Antibody recognition of a FAS1-like dehydratase domain

The target was a FAS1-like dehydratase domain-containing protein from Pseudomonadota. Its site lay mainly across beta strands and an adjoining loop, where hydrophobic side chains sat among acidic and basic ones.

Target sequence: MIDKKFIGYEVPPTLWDVEKGRIRFFAEVIGSADPIYLDEASAKAAGYRNVVAPPTFIFGAESDSGVLMKLLDTLRIDLREVLHGEQRFDYHAPVCAGDTLRFQTRVADIYDKKDGALEFVVNDTKVTNQLGEHVADLHSVIVVRHA

The binder was an antibody Fv made of VH and VL chains, with residues numbered sequentially along each chain.

Starting sequences: VH: EVQLVESGGGLVQPGGSLRLSCAASGFTSGFGVMNWVRQAPGKGLEWVGEIELLGMDSTTHYAESVKGRFTISRDDSKNSLYLQMNSLKTEDTAVYYCARQSLLSPFNFGPEEYAMPWGQGTTVTVSS VL: DIVMTQTPLSLSVTPGQPASISCKSSQSLVTKSGVNELNWVLQKPGQSPQRLIYEASNRDSGVPDRFSGSGSGTDFTLKISRVEAEDVGVYYCMQTDTPLTFGQGTKLEIK

Co-folded model of the target and the binder:
């Protein structure tokens, strides 16, 4: 059972650099040909700092930031017991190539279902950029299934 | 809002088989438990079995009275669940309901996610 | 398995009067996170069951405030402050801590 003292725990902040090549690849995967995702001049003409990431790009950035592995280590969760979780986000400002994102994750809740056979870790993540802008809030759940 | 519709009930002889369906619409998450619950004429509610849906993973559990005879399966392409009932007995005569139970906290995910919809039921009669 | 015991099994109430139904479980329904996994379900005549109360005391959306749930651990109570004709049916307690288990039901009638 995950120790409930970790409710309110704040993961040490993580920085992640937004690369133009990653945005282009993501845009190709989702099938978008919008010039603001591909071409810097087009993005700047639309009023952005650089090539814009599509909104769902930020979930991939969070995954690559290492926050999940830090949480699993801290909470002593066996990765082999982890299932896919629910994710939602509130988007407040654009993500552009050349930005540095700061992820600050807090454990909002830890609870169980099925008499402890399933445990849930609810996380709130605040994302800011190098300009101090509030970019997004992410709401996620890690699900642990005990044998 | 989530809506559930059962179908496939009917009259069958003892020892026969029948497949019930539960068609779902408007699901809010991939984390829930789909239950089959039955009610014999004039009797109370009795749990039959469940399928726990944990994203891409699933696990089934059955009441002892039906274990080995009933099987729950899913068809994601039709957003449907099935109850395959084999070796039917007269005591299996009942109205069969499907019901969804959320595994997500209502405090963190809102009351819509934690709603527990029931279908309208489908009648199974096992009689010679 | 968890055994759920309801009392009374039948209840006849004059309109406007209160009603109270007890549910006792054979083991604690408190999860390791401190939540009571006890629900109240109403089945009106000719209808499907519908949940009224979740986590012992929370009303589902659209449920009138004359319905209230209370209790913890193994002992739970459903109260109706003023019974109305539309409240007739069978009330079940239902636990969700393990695979669903129901009480025997309490039939509420208007006298």
């Amino acid at each position: 059972m995950i120790d409930k003292k970790f409710i309110g725990y704040e993961v040490p902040p993580t920085l992640w650099d937004v690369e133009k090549g990653r945005i282009r690849f993501f845009a190709e995967v989702i099938g978008s040909a919008d010039p603001i995702y591909l071409d810097e001049a087009s993005a700047k003409a639309a009023g952005y700092r650089n090539v814009v990431a599509p909104p769902t790009f930020i979930f991939g950035a969070e995954s690559d930031s290492g926050v999940l592995m830090k949480l699993l280590d801290t909470l002593r969760i066996d990765l082999r017991e982890v299932l896919h979780g629910e994710q939602r986000f509130d988007y407040h400002a654009p993500v552009c190539a050349g930005d540095t994102l700061r992820f600050q994750t807090r454990v909002a809740d830890i609870y169980d279902k099925k008499d402890g056979a399933l445990e849930f870790v609810v996380n709130d993540t605040k994302v800011t950029n190098q300009l101090g802008e509030h970019v997004a809030d992410l709401h996620s759940v890690i699900v642990v299934r005990h044998a | 809002e989530v809506q559930l519709v059962e179908s496939g009930g009917g009259l069958v002889q003892p020892g026969g088989s029948l497949r019930l369906s539960c068609a779902a619409s408007g699901f809010t998450s991939g984390f829930g438990v789909m239950n089959w619950v039955r009610q014999a004429p004039g009797k109370g509610l009795e749990w039959v079995g469940e399928i726990e849906l944990l994203g891409m993973d699933s696990t089934t559990h059955y009441a002892e009275s039906v274990k080995g005879r009933f099987t729950i399966s899913r068809d994601d392409s039709k957003n449907s669940l099935y109850l395959q009932m084999n070796s039917l007995k007269t005591e299996d005569t009942a109205v069969y309901y499907c019901a969804r139970q959320s595994l997500l906290s209502p405090f963190n995910f809102g009351p819509e996610e934690y709603a527990m919809p029931w279908g309208q039921g489908t009648t199974v009669t096992v009689s010679s | 398995d968890i055994v759920m015991t309801q009392t009374p099994l039948s209840l006849s109430v004059t309109p406007g009067q209160p009603a109270s139904i007890s549910c006792k479980s054979s083991q604690s329904l408190v999860t390791k996170s401190g939540v009571n996994e006890l629900n109240w379900v109403l089945q009106k005549p000719g209808q499907s069951p519908q949940r009224l109360i979740y986590e012992a005391s929370n009303r589902d959306s659209g449920v009138p405030d004359r319905f209230s749930g209370s209790g913890s651990g193994t002992d739970f109570t459903l109260k109706i402050s003023r019974v109305e004709a539309e409240d007739v049916g069978v009330y079940y307690c239902m636990q969700t801590d393990t695979p669903l288990t129901f009480g025997q039901g309490t039939k509420l009638e208007i006298k």

All structures and binding outcomes described here were computed, and none was measured by experiment.

In the first round, with VL threonine 31 mutated to arginine, the binder was predicted to underperform the running best, then the starting design. This CDR-L1 threonine had only grazed target Asp112. The arginine could not be placed reliably, so contacts did not explain the loss.

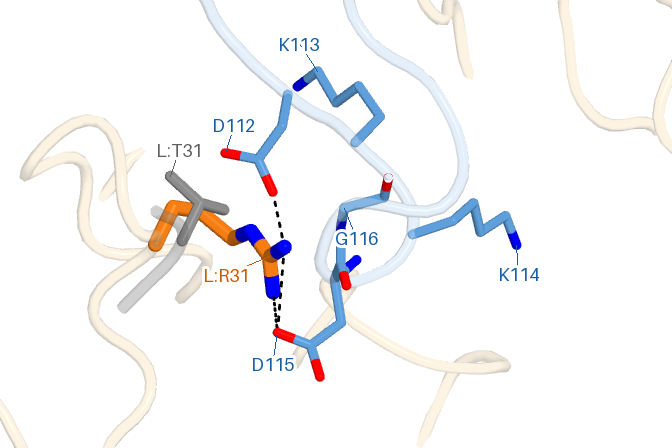
VL threonine 31 (gray) to arginine (orange), with target residues Asp112 to Gly116 in blue. These views use one predicted model apiece and draw its polar contacts as dashes; the text counts only contacts that most of the models share.

In round two, VH glutamate 50 to arginine was expected to weaken the complex. Glu50, in CDR-H2, had formed a salt bridge with target Lys114. The new geometry was uncertain, but reversing the charge plausibly turned attraction into repulsion.

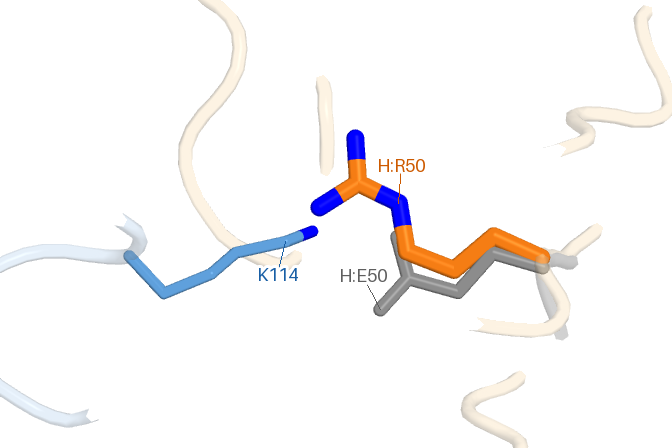
VH glutamate 50 to arginine near target Lys114, with the variant laid onto the earlier design's pose.

The VH aspartate 57 to isoleucine variant was built next, and was modelled as neither a stronger nor a weaker binder. This CDR-H2 position exchanged a salt bridge with target Arg145 for packing against target Leu83. Elsewhere, VL Lys32 gained contact with target Asp115 and VL Asp97 hydrogen-bonded to the backbone of target Lys114, while VH Glu52 stopped packing against that lysine. Gains and losses apparently balanced, and the aspartate stayed.

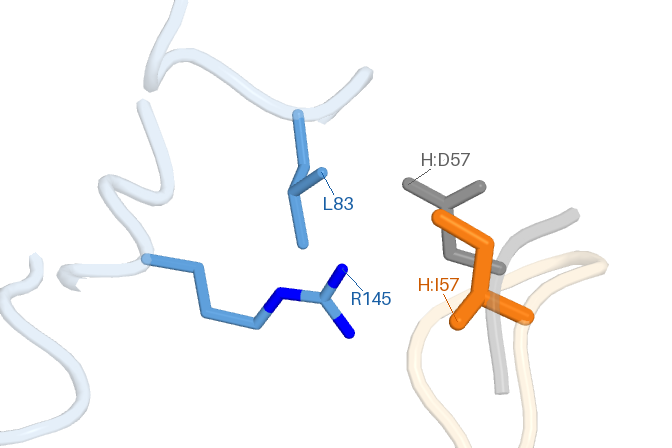
VH aspartate 57 to isoleucine, with target Leu83 and Arg145.

For the VH glutamate 50 to tryptophan variant of round four, predicted affinity fell relative to the running best. No dependable placement emerged for the indole, but a neutral ring could not have replaced the salt bridge to target Lys114. Together with the arginine result, this suggested a need for the carboxylate, although both replacements also added bulk.

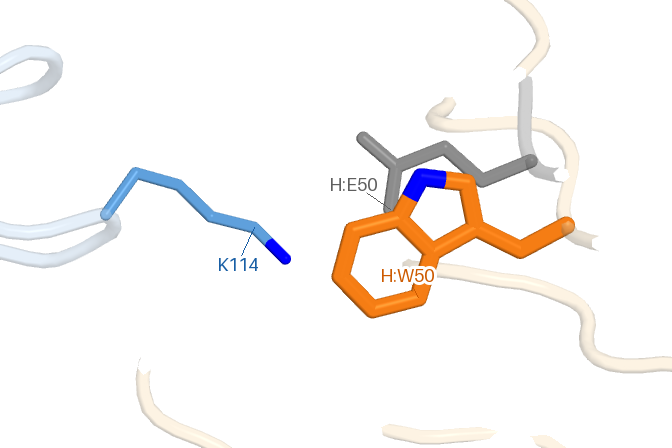
VH glutamate 50 to tryptophan, with target Lys114.

After VH phenylalanine 107 was mutated to lysine in round five, the binder was predicted to hold the target more tightly, and it became the running best. The CDR-H3 phenylalanine had made no lasting contact, whereas the lysine just reached target Asp109. VH Ser29 also gained a hydrogen bond to target Glu86, and VH Phe109 settled against target His139. A positive charge near an acid probably served better than an idle ring, though so light a contact was only a partial explanation.

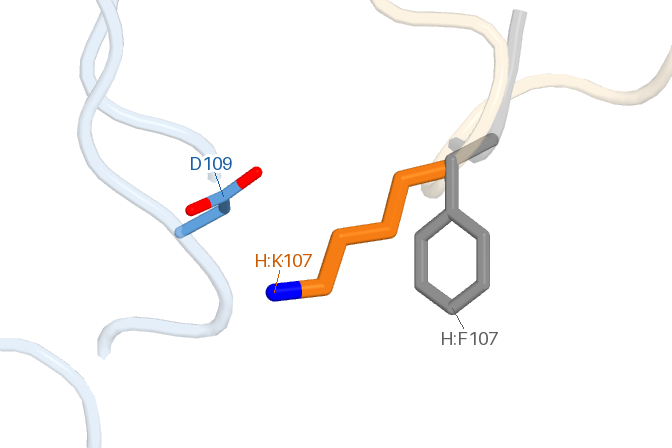
VH phenylalanine 107 to lysine, with target Asp109.

As far as predicted binding went, VL serine 33 to tryptophan in round six was detrimental. The CDR-L1 serine had rested against target Tyr111 and hydrogen-bonded to both the backbone and side chain of target Asp112. Tryptophan kept the bond made by its own backbone, spread across target Ile2, Lys4, Ile7, Ile110, Tyr111 and Asp112, and hydrogen-bonded to target Glu119. VL Thr31 also gained a bond to target Asp112. The broader footprint apparently did not repay the loss of the serine hydroxyl or the cost of fitting a large ring.

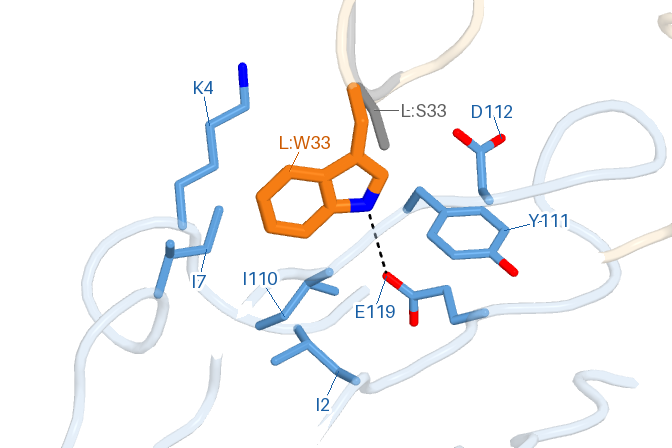
VL serine 33 to tryptophan, with target Ile2, Lys4, Ile7, Ile110, Tyr111, Asp112 and Glu119.

Round seven repeated VH aspartate 57 to isoleucine, now alongside VH Lys107, and with it in place the binder was computed to match the running best. Here the aspartate had only brushed target Leu83 and Arg145. Isoleucine packed against the leucine, while VH Thr59 gained a hydrogen bond to the arginine. The hydrophobic contact again brought no net advantage and was not kept.

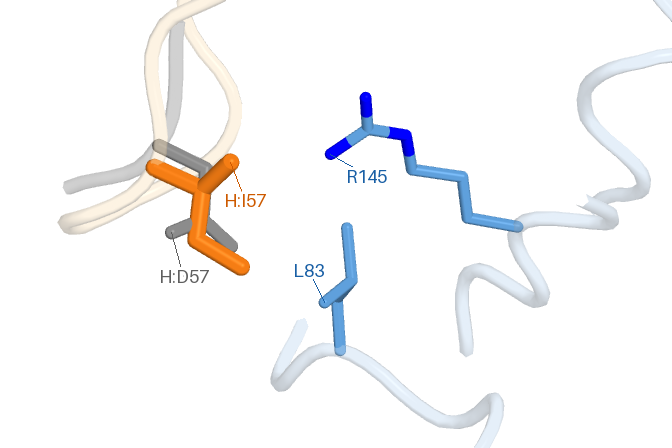
VH aspartate 57 to isoleucine in round seven, with target Leu83 and Arg145.

In round eight, VL threonine 31 to asparagine was expected to leave the strength of the complex about unchanged. Asparagine made fuller contact with target Asp112 than threonine had, but VL Ser33 lost its packing against target Tyr111. A small neutral polar residue seemed easier to accommodate here than arginine. Threonine was retained.

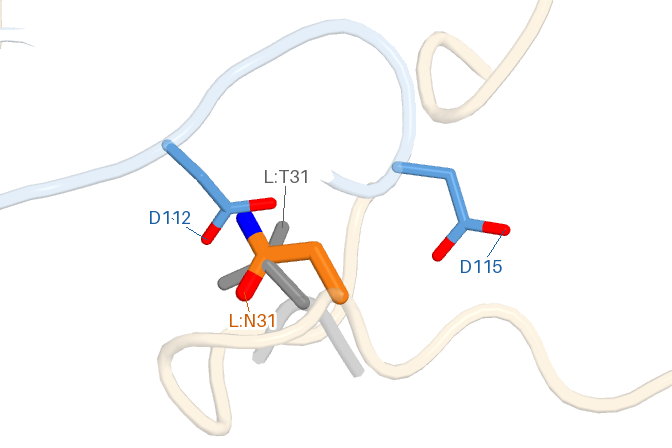
VL threonine 31 to asparagine, with target Asp112 and Asp115.

The VH phenylalanine 31 to isoleucine variant of round nine was modelled as the stronger binder and became the running best. The CDR-H1 phenylalanine had lain against target Gly85, Glu86 and Val143, whereas isoleucine in this comparison packed only against Glu86. Meanwhile, VH Thr59 gained a hydrogen bond to target Arg145, and VH Phe109 reached target Val122. The smaller branched side chain may have let neighbouring loops seat better, since its own contacts did not account for the gain.

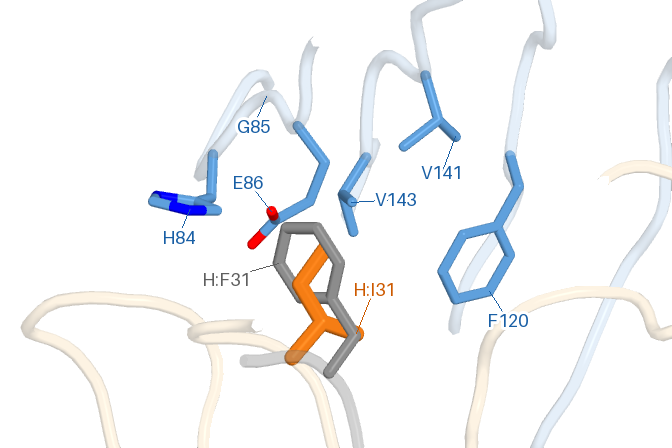
VH phenylalanine 31 to isoleucine, with target His84, Gly85, Glu86, Phe120, Val141 and Val143.

For the VL aspartate 97 to leucine variant of round ten, predicted affinity rose, and the mutation was carried forward. The CDR-L3 aspartate had held its negative charge close to target Asp115. Leucine packed against that residue, and their backbones were hydrogen-bonded. The likely benefit was the removal of repulsion by an uncharged side chain of similar shape.

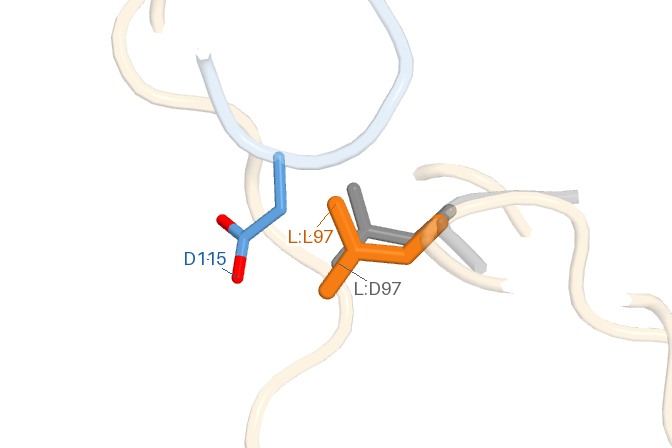
VL aspartate 97 to leucine, with target Asp115.

After VL lysine 32 was mutated to serine in round eleven, the binder was predicted to hold on about as tightly as the running best. The CDR-L1 lysine had contacted target Met1, Asp112 and Asp115, forming a salt bridge with the last. Serine kept the backbone bond to target Asp112 and made side-chain hydrogen bonds to target Lys4 and Asp112. Its neighbour, VL Ser33, lost its bonds to that aspartate and bonded to the backbone of target Ile110 instead. One polar network seemed to substitute for another, and the lysine stayed.

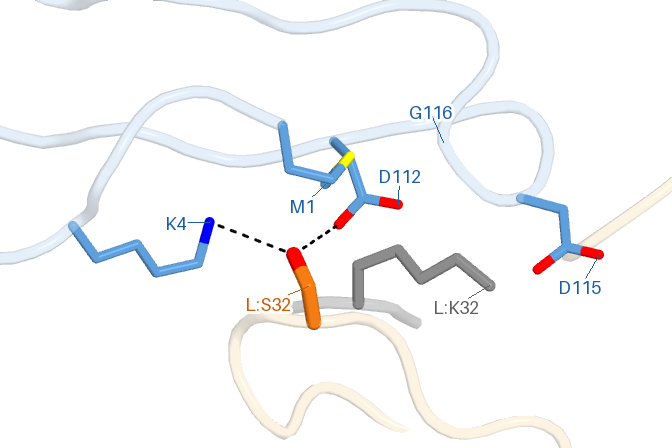
VL lysine 32 to serine, with target Met1, Lys4, Asp112, Asp115 and Gly116.

In terms of computed binding, VL glutamate 37 to tyrosine in round twelve was severely detrimental. The CDR-L1 glutamate had formed a salt bridge with target Lys113. Tyrosine lay against that lysine and hydrogen-bonded to the backbone of target Asp112, but offered no countercharge. VL Lys32 also lost its contact with target Met1 and its backbone bond to target Asp112, and VH Ile31 lost packing against target His84. Replacing the charge pair with a bulky ring probably disturbed the wider interface.

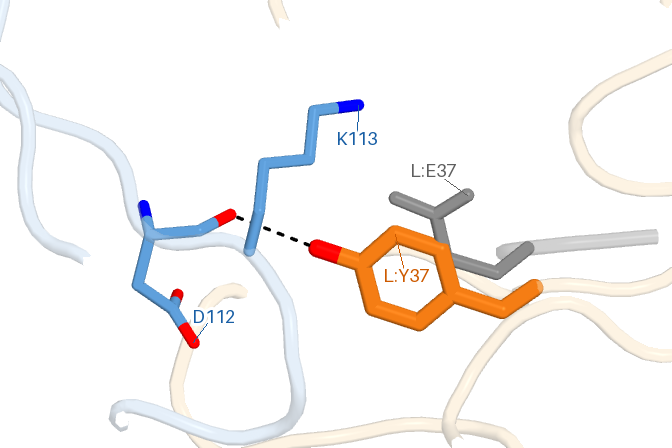
VL glutamate 37 to tyrosine, with target Asp112 and Lys113.

With VH aspartate 57 mutated to asparagine in round thirteen, the binder matched the running best in predicted affinity. The aspartate's packing against target Leu83 and salt bridge to target Arg145 gave way to a hydrogen bond with the leucine's backbone, and VH Leu54 lost its packing against the same leucine. As with isoleucine, the salt bridge appeared dispensable, but the mutation was not adopted.

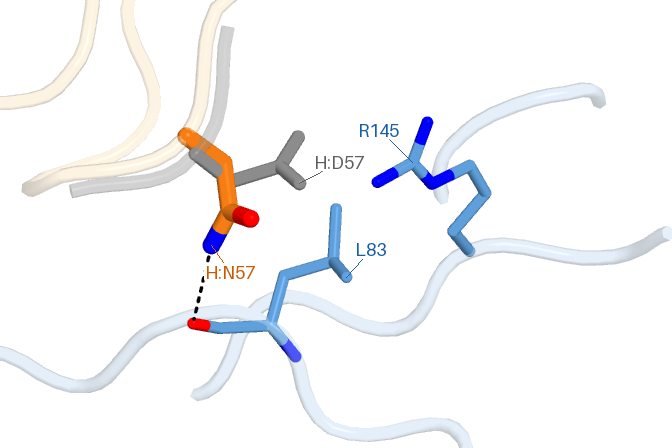
VH aspartate 57 to asparagine, with target Leu83 and Arg145.

In round fourteen, VH serine 105 to asparagine was expected to leave the complex about as strong as before. This CDR-H3 position kept its packing and backbone hydrogen bond with target Tyr111. The amide added a bond to target Asp109, but VH Lys107 lost its salt bridge to that acid. The two side chains may have competed for the same partner, and serine was retained.

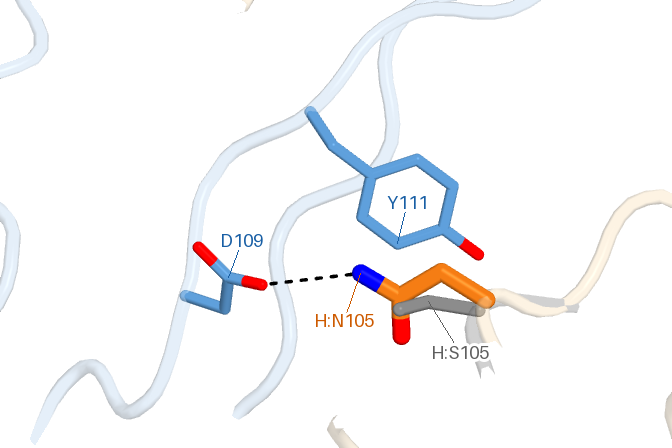
VH serine 105 to asparagine, with target Asp109 and Tyr111.

The VL glutamate 37 to arginine variant, built from the running best in round fifteen, was modelled as by far the weaker binder. Arginine bonded to the backbone of target Asp112 and lay against target Lys113, putting like charges together where the salt bridge had been. VH Ile31 lost its packing against target His84 and Glu86, and VL Lys32 lost its backbone bond to target Asp112. Since neutral tyrosine had also fared very badly, the missing carboxylate or added bulk probably mattered beyond any repulsion.

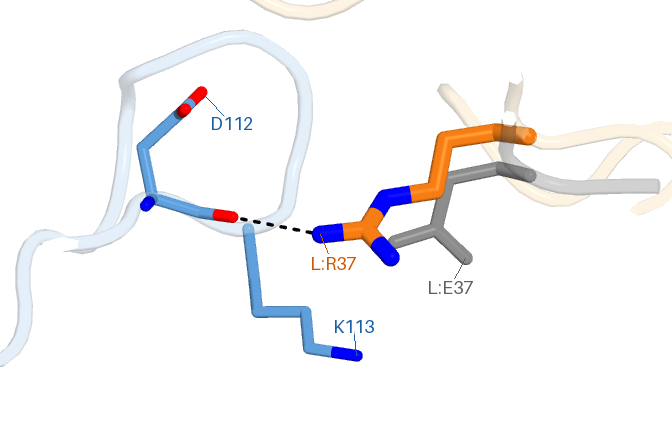
VL glutamate 37 to arginine, with target Asp112 and Lys113.

The best design overall combined VH phenylalanine 107 to lysine, VH phenylalanine 31 to isoleucine and VL aspartate 97 to leucine. It was predicted to bind far better than the start, with moderate confidence in the modelled interface.

Final sequences: VH: EVQLVESGGGLVQPGGSLRLSCAASGFTSGIGVMNWVRQAPGKGLEWVGEIELLGMDSTTHYAESVKGRFTISRDDSKNSLYLQMNSLKTEDTAVYYCARQSLLSPKNFGPEEYAMPWGQGTTVTVSS VL: DIVMTQTPLSLSVTPGQPASISCKSSQSLVTKSGVNELNWVLQKPGQSPQRLIYEASNRDSGVPDRFSGSGSGTDFTLKISRVEAEDVGVYYCMQTLTPLTFGQGTKLEIK

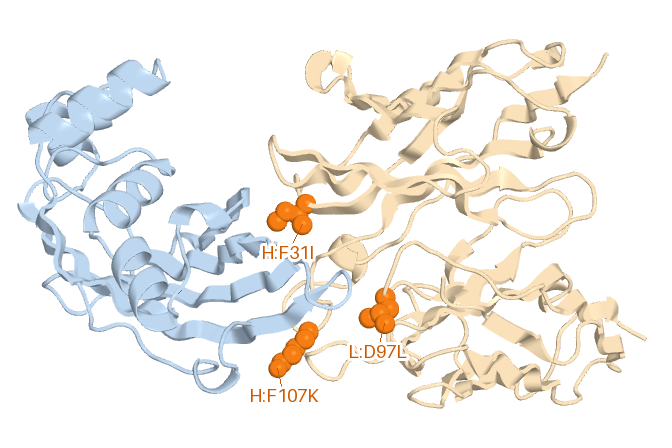
The final complex, with the target in pale blue, the binder in pale orange and side chains that differ from the start as orange spheres.

Above all, the predictions favored acidic partners for the target's adjacent lysines: VL Glu37 for Lys113 and VH Glu50 for Lys114. They also favored lysine at VH 107, which formed a salt bridge with target Asp109 in the final model, and uncharged leucine at VL 97 beside target Asp115. At VH 31 they preferred isoleucine to phenylalanine, with the final model placing it against target His84, Glu86 and Val143. At VL 33 they preferred a small hydrogen-bonding serine beside target Tyr111 and Asp112. VH Leu54, Leu103 and Phe109 covered hydrophobic parts of the strands, but were not varied.

VH 57, VH 105 and VL 32 tolerated the alternatives tried, and VL 31 accepted asparagine but not arginine. The predictions argued against an acid at VL 97, a large ring at VL 33, and aromatic or basic replacements for VL Glu37 or VH Glu50.